# Nanobody substitutions against a putative pre-16S rRNA nuclease from Marinimicrobia bacterium

Target sequence: MGRVLGIDYGDVRVGLALSDELKIISSPFKTVRNEGIDKVVELIKGEVLKNDVDTIVIGVPKSLQGDVTEQTRKVLLFIDKLRNSVDVPVEEVDERFSSVEAVRVVHLKGKKAGHSKDEVNKIAASIILQTYLDSISYERER

Starting nanobody, numbered sequentially along the chain: QVQLQESGGGLVQAGGSLRLSCAASGSISLIGIMGWYRQAPGKQREFVAISNVAFTFYAGSVKGRFTISRDNAKNTVYLQMNSLEPEDTAVYYCNVQRGMVQYWGQGTQVTVSA

Here is the predicted structure of the unmutated complex.
């Protein structure tokens, strides 16, 4: 009966998204500055309590061949620390099968992007979360 | 299976408008993430617009000129393109993401003459 929290974990910024209580729609929520893995974990714990979160979902970047990259390792370390700190499930979403890269490319193009860096991170998190929500939606049909 | 069919492309003069349509076949509503991409010759496919119920996000080069929308009753996604520029010339592709699966149309050519 709780919400799902989606996370786009980056070196500089961490994007957050929240679902509705029916776990159907993801919405961009907020972006926080990454001031270190322990500080981010503490912020996430606060959001879990504040927003009645019962599941966390995190996007995992990999190469197209599925190789573990340096960014992949950073995200997996964050997931490990988070799992040891929260009492709710932490689920992984493979980013190779989502629209996240398209949104991130807009971010890299600089002045012509028309969006703030904070907005891009929140939308990336929302895409990650929606990917997860879609994957479980058929199980809730009656 | 979901199949996507784009239409509405063509030749238009700079400053003009076109409306692209993307009809989804099958019995499945367009609940997931929907988008438009484009590819000019010799270039990589690039993002144009993406939307779901809670957000819409545009490439900076088209923001304010292009509008993505959908009609769930017709199972159709639209791209209204206004104030077209020669740099908008490309094949435009519709995309729907549902969970871990992405669906792509075959593309429709848009050509903007000076």
């Amino acid at each position: 009966m709780g919400r799902v929290l989606g996370i786009d974990y980056g070196d500089v910024r961490v994007g957050l998204a929240l679902s509705d209580e029916l776990k159907i729609i993801s919405s961009p929520f907020k972006t926080v500055r990454n001031e270190g893995i322990d500080k981010v974990v503490e912020l996430i714990k606060g959001e879990v309590l504040k927003n009645d979160v019962d599941t966390i979902v995190i996007g995992v970047p990999k190469s197209l061949q599925g190789d573990v990259t340096e960014q992949t390792r950073k995200v997996l370390l964050f997931i490990d620390k988070l799992r040891n700190s929260v009492d709710v499930p932490v689920e992984e979403v493979d980013e190779r099968f989502s629209s996240v890269e398209a949104v991130r490319v807009v971010h890299l193009k600089g002045k012509k992007a028309g969006h703030s860096k904070d907005e891009v991170n929140k939308i990336a998190a929302s895409i990650i979360l929606q990917t997860y929500l879609d994957s479980i939606s058929y199980e809730r049909e009656r | 299976q979901v199949q996507l069919q784009e239409s509405g492309g063509g030749l238009v003069q700079a400053g003009g408008s076109l409306r692209l349509s993307c009809a989804a076949s099958g019995s499945i509503s367009l609940i997931g993430i929907m988008g438009w991409y484009r590819q000019a010759p010799g270039k990589q496919r690039e993002f144009v617009a993406i939307s779901n119920v809670a957000f819409t996000f545009y490439a900076g080069s088209v923001k304010g000129r292009f509008t993505i929308s959908r009609d769930n009753a017709k199972n159709t996604v639209y791209l209204q393109m206004n104030s077209l520029e020669p740099e908008d010339t490309a094949v435009y592709y519709c995309n729907v993401q549902r969970g871990m699966v992405q669906y792509w149309g075959q593309g429709t050519q848009v050509t903007v003459s000076a």

All structures and binding effects described here were computed, and none was measured experimentally.

## CDR2 and CDR3 against the target's helices

The first candidate carried F57→L/Q97→L. Binder F57, in CDR2, had rested against target V103, V106, H115, V120 and I123, while Q97, in CDR3, had touched target S98 and formed hydrogen bonds with S99 and T131. Predicted binding was much weaker, and the starting sequence remained the working design. No reliable pose emerged. Leucine cannot make glutamine's side-chain hydrogen bonds, a possible cause, although the two substitutions were not separated.

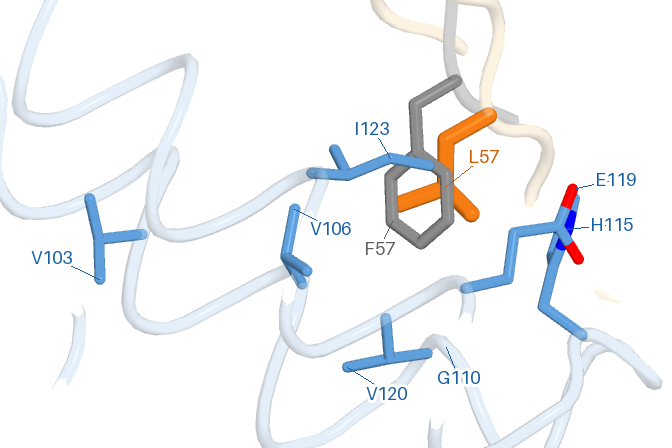
F57→L is shown with the old side chain in gray, the new one in orange, and target residues including V103, V106, H115 and I123 in blue. The close-ups each come from a single predicted structure, whose polar contacts are dashed; some don't hold up in repeat predictions, and the text doesn't count them.

R98→Y/M100→E altered CDR3, where binder R98 had grazed target D134 and M100 had leaned on target F97. The pair was predicted to impair binding severely and was dropped. The model could not place it with confidence. Removing a positive charge and adding a negative one near D134 may have been unfavorable, especially at the expense of a nonpolar contact.

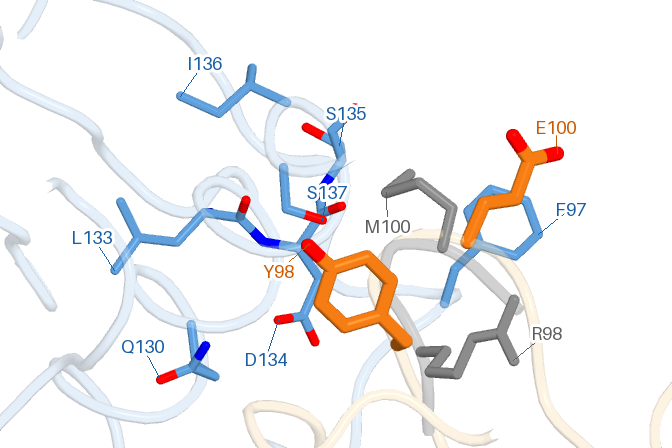
R98→Y/M100→E is laid onto the earlier design's pose, near target F97, D134 and S135.

Next came F55→L/G99→V. Binder F55, in CDR2, had lain against target P28, I123 and S126, and the backbone of G99 had formed a hydrogen bond with target D134. Predicted binding was greatly reduced, so neither was kept. With no dependable pose, the cause was uncertain: leucine might have covered less of the patch, or valine might have strained a loop that relied on glycine.

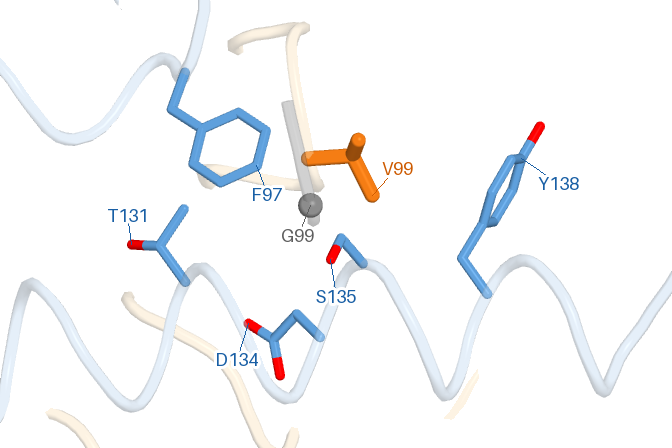
G99→V is shown near target F97, T131, D134 and S135.

F57→D alone replaced the binder ring that sat among target V103, V106, H115, V120 and I123. It was predicted to diminish binding sharply and was rejected. The complex had no well-defined arrangement, probably because a small charged side chain is costly to bury in a mostly hydrophobic site.

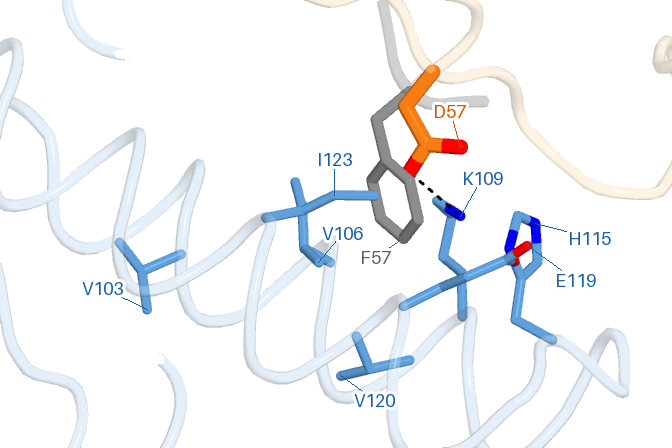
F57→D is shown among target V103, V106, H115, V120 and I123.

F57→L/M100→F changed the same CDR2 ring along with the binder methionine that touched target F97. Predicted binding was improved, and this became the working design. L57 retained contact with target V103, H115 and I123, while F100 reached V93, F97, T131 and S135. Binder F55 also gained contact with target I127. The broader packing of F100 was a plausible source of the gain, though it was not isolated. Leucine could evidently be accommodated at 57, which cast suspicion on Q97→L in the first candidate.

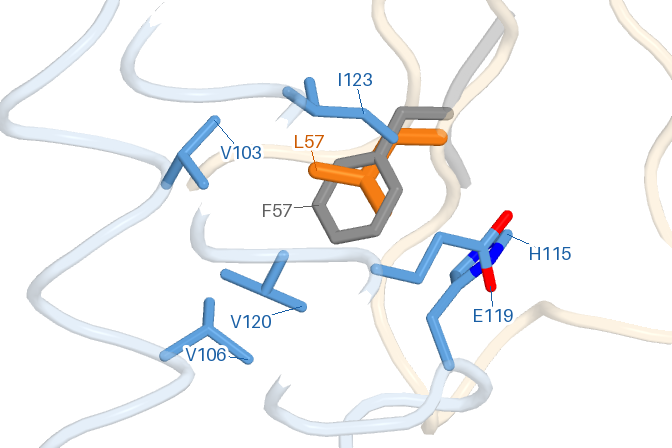
F57→L is shown beside target V103, V106, H115 and I123.

## The polar surface around target Q130 and D134

G32→N/N52→H involved two lightly engaged binder residues. In the working design, G32 of CDR1 had only brushed target D134, and N52 of CDR2 had skimmed S26 and Q130. The pair was predicted to boost binding and was carried forward. H52 both lay against target Q130 and formed a hydrogen bond with it, whereas N32 remained marginal to D134. A salt bridge between binder R98 and target E141 was lost. Histidine's combination of a flat ring and polar nitrogens may have suited Q130, but a contribution from N32 could not be excluded.

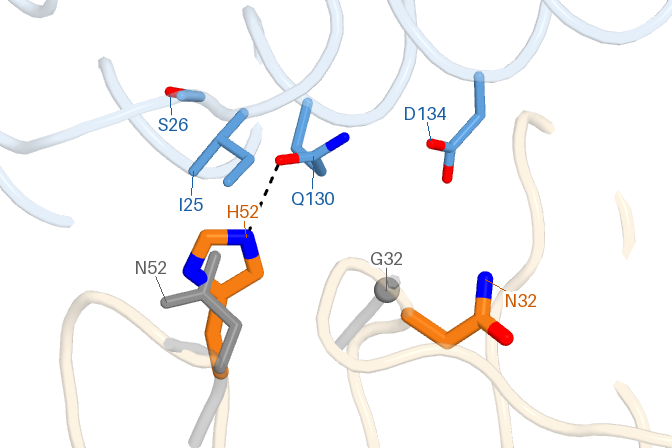
G32→N/N52→H is shown near target I25, S26, Q130 and D134.

## CDR2 positions 55 to 58 and partner sites

In L57→Y/R98→I, the binder gave up a leucine that contacted target V103, V106 and H115 and an arginine at the edge of target D134. Predicted binding was far weaker, and the working design stood. No convincing pose was found. Since phenylalanine had fitted at 57 earlier, ring size alone was a poor explanation. The added hydroxyl or the loss of R98's charge might have mattered more.

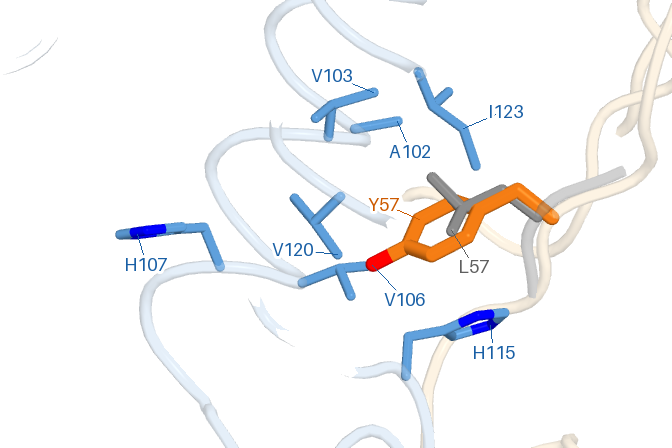
L57→Y is laid onto the earlier design's pose, among target V103, V106, H115 and I123.

L57→V shortened the binder side chain facing target V103, V106 and H115. Predicted binding was essentially unchanged, and leucine was retained. V57 touched target H115 and I123 instead, suggesting that the site could accept nonpolar side chains of different sizes.

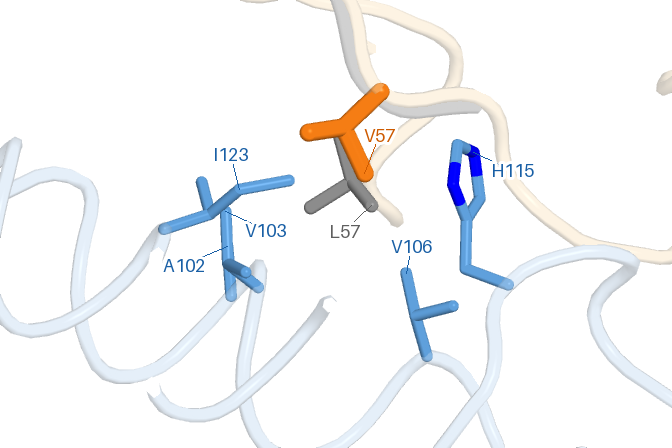
L57→V is shown with target V103, V106, H115 and I123.

The candidate F55→Y/Y58→H modified the binder ring lying on target P28, I123, S126 and I127, and the residue whose backbone formed a hydrogen bond with target H115. It was predicted to impair binding and was set aside. H58 preserved the backbone bond, but Y55 no longer contacted I127. The hydroxyl may have shifted the ring on this largely nonpolar patch, although the change at 58 could also have contributed.

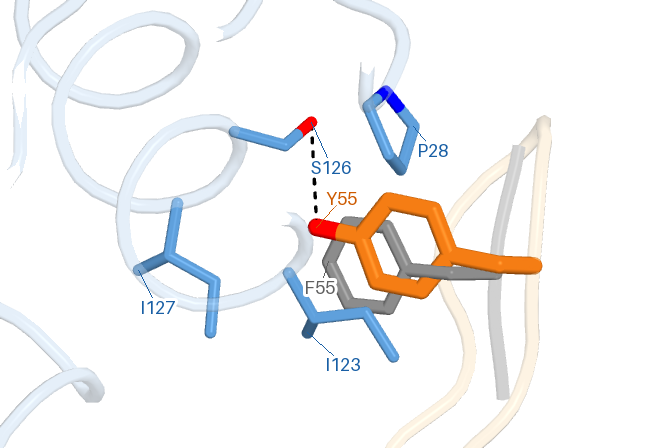
F55→Y is shown against target P28, I123, S126 and I127.

I33→V/Y58→I paired that backbone-bonded position with a CDR1 isoleucine that contacted target I127 and Q130. Predicted binding was markedly reduced, and the pair was discarded. I58 kept the bond to H115, while V33 held Q130 but lost I127. Binder I31 also left target I24 and I25, and G99 lost its bond to target D134. New contacts from binder N32, Q97 and R98 to target Q130, F97 and Y138, respectively, apparently did not compensate. Reduced packing on I127 may have unsettled the loops, though either substitution could have been responsible.

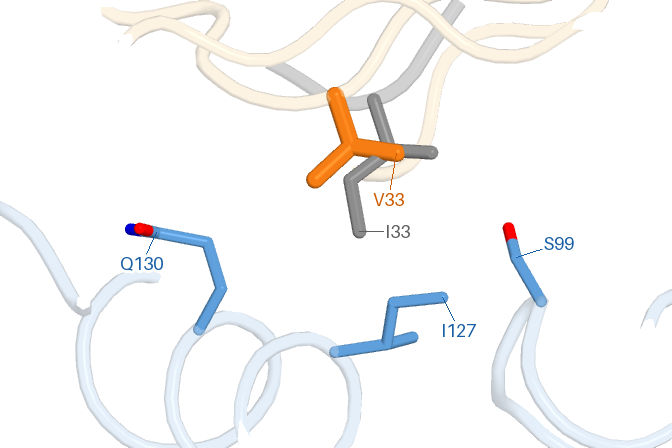
I33→V is shown near target S99, I127 and Q130.

## CDR1 position 31 and the central contacts

I31→F/G99→R enlarged two binder residues: I31, which rested on the target loop residues I24 and I25, and G99, whose backbone bonded to target D134. A large reduction in binding was predicted, and neither was adopted. The candidate could not be positioned reliably. Crowding at either site was possible, and a second such result after replacing G99 hinted that CDR3 needed glycine there.

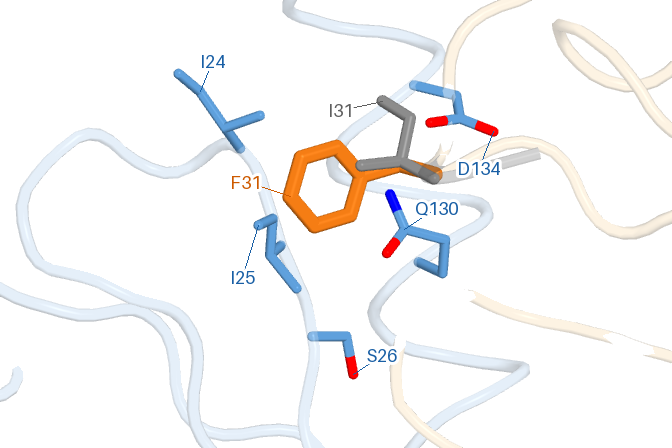
I31→F is laid onto the earlier design's pose, near target I24, I25 and Q130.

L57→R/Q97→N replaced the binder leucine beside target V103, V106 and H115, and the glutamine that touched target F97 and formed hydrogen bonds with S99 and T131. The combination was predicted to diminish binding greatly and was not kept. It yielded no trustworthy pose. Arginine would have brought charge into a hydrophobic site, and asparagine may have been too short to reach glutamine's partners.

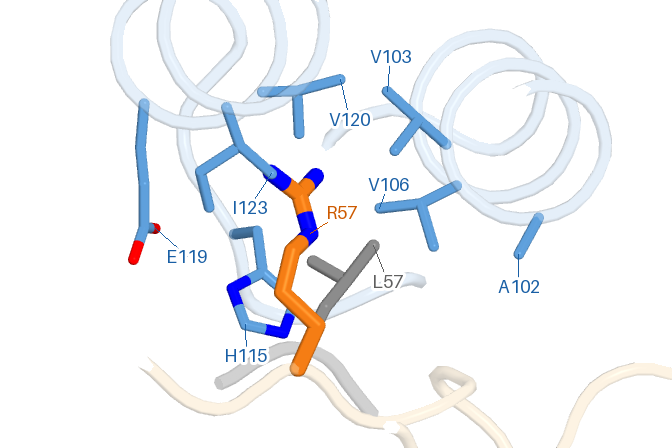
L57→R is laid onto the earlier design's pose, among target V103, V106, H115 and V120.

I31→S alone put a small polar residue in place of the binder isoleucine on target I24 and I25. Predicted binding was stronger, making this the new working design. S31 made only glancing contact with target I24, I25, Q130 and D134, so its contacts did not explain the gain. A smaller side chain may have let CDR1 settle more comfortably.

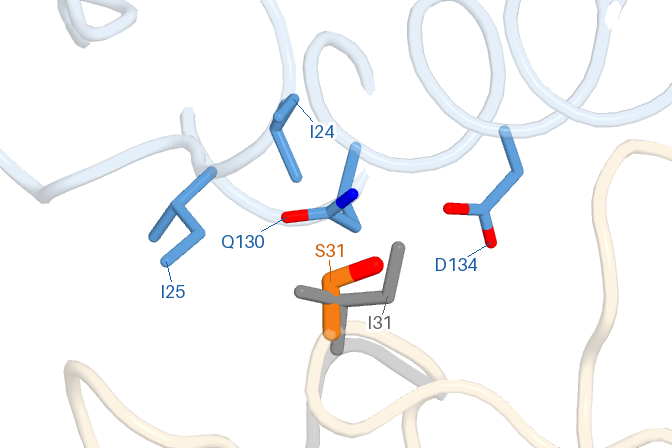
I31→S is shown near target I24, I25, Q130 and D134.

I50→L/F55→L changed two CDR2 residues that both contacted target I127, with F55 also covering P28, I123 and S126. Predicted binding was substantially weaker, and the working design was left as it was. L50 still touched I127, but L55 kept only P28 and I123. Binder F47, V53 and A54 lost contact with target V103, I25 and S27, respectively, while L57 gained V106. The phenyl ring may have helped seat CDR2 as a whole, though I50→L could have shared the blame.

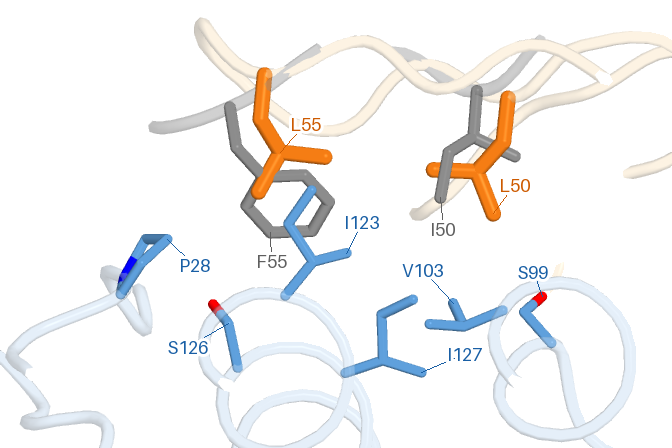
I50→L/F55→L is shown with target P28, I123, S126 and I127.

S31→G/Y58→L removed the binder serine that skirted target I24, I25, Q130 and D134, and the tyrosine whose backbone bonded to target H115. Predicted binding stayed about the same, and the substitutions were not carried forward. G31 lightly touched I25 and Q130, and L58 maintained the backbone bond. Neither original side chain appeared essential.

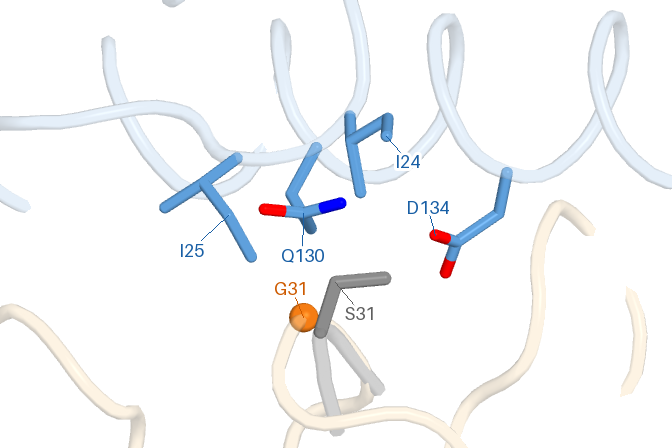
S31→G is shown near target I24, I25, Q130 and D134.

## The assembled interface

The best design carried I31→S/G32→N/N52→H/F57→L/M100→F. It had a confidently modelled interface and was predicted to bind far more strongly than the starting nanobody.

Final sequence: QVQLQESGGGLVQAGGSLRLSCAASGSISLSNIMGWYRQAPGKQREFVAISHVAFTLYAGSVKGRFTISRDNAKNTVYLQMNSLEPEDTAVYYCNVQRGFVQYWGQGTQVTVSA

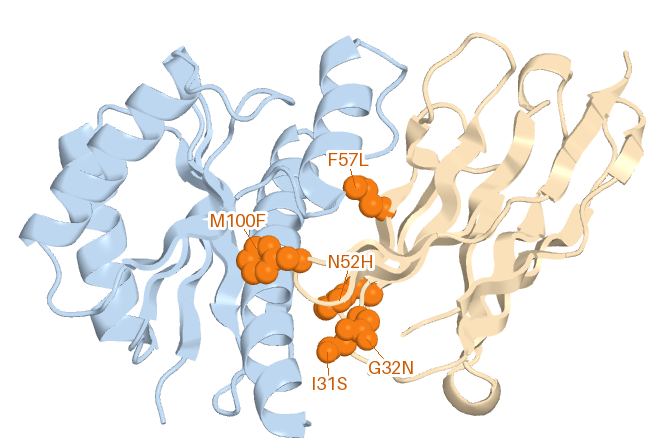
The whole final complex is shown with the target in pale blue, the binder in pale orange, and side chains that differ from the start as orange spheres.

The predictions favored nonpolar coverage of the target's helices. Binder F55 spanned target P28, I123, S126 and I127, with I33 and I50 also meeting I127. Position 57 suited an uncharged hydrophobic residue, leucine or valine, near target H115 and I123. The best design also placed an aromatic F100 against target V93 and F97. Framework Y37 and F47 covered target A102, with F47 extending to V103 and V106, but neither was varied.

Polar contacts complemented this packing. Binder Q97 formed hydrogen bonds with target S99 and T131, and H52 with Q130. In the final model, N32 and the G99 backbone both bonded to target D134. The backbone at 58 engaged target H115 with every side chain tried, and framework K63 bonded to the backbone of target G114. Position 31 favored a small residue.

The clearest thing to avoid was aspartate at 57. The predictions also disfavored candidates with arginine or tyrosine at 57, glutamate at 100, or replacements of I33, F55, Q97, R98 or G99, although each of those substitutions was tested only alongside another.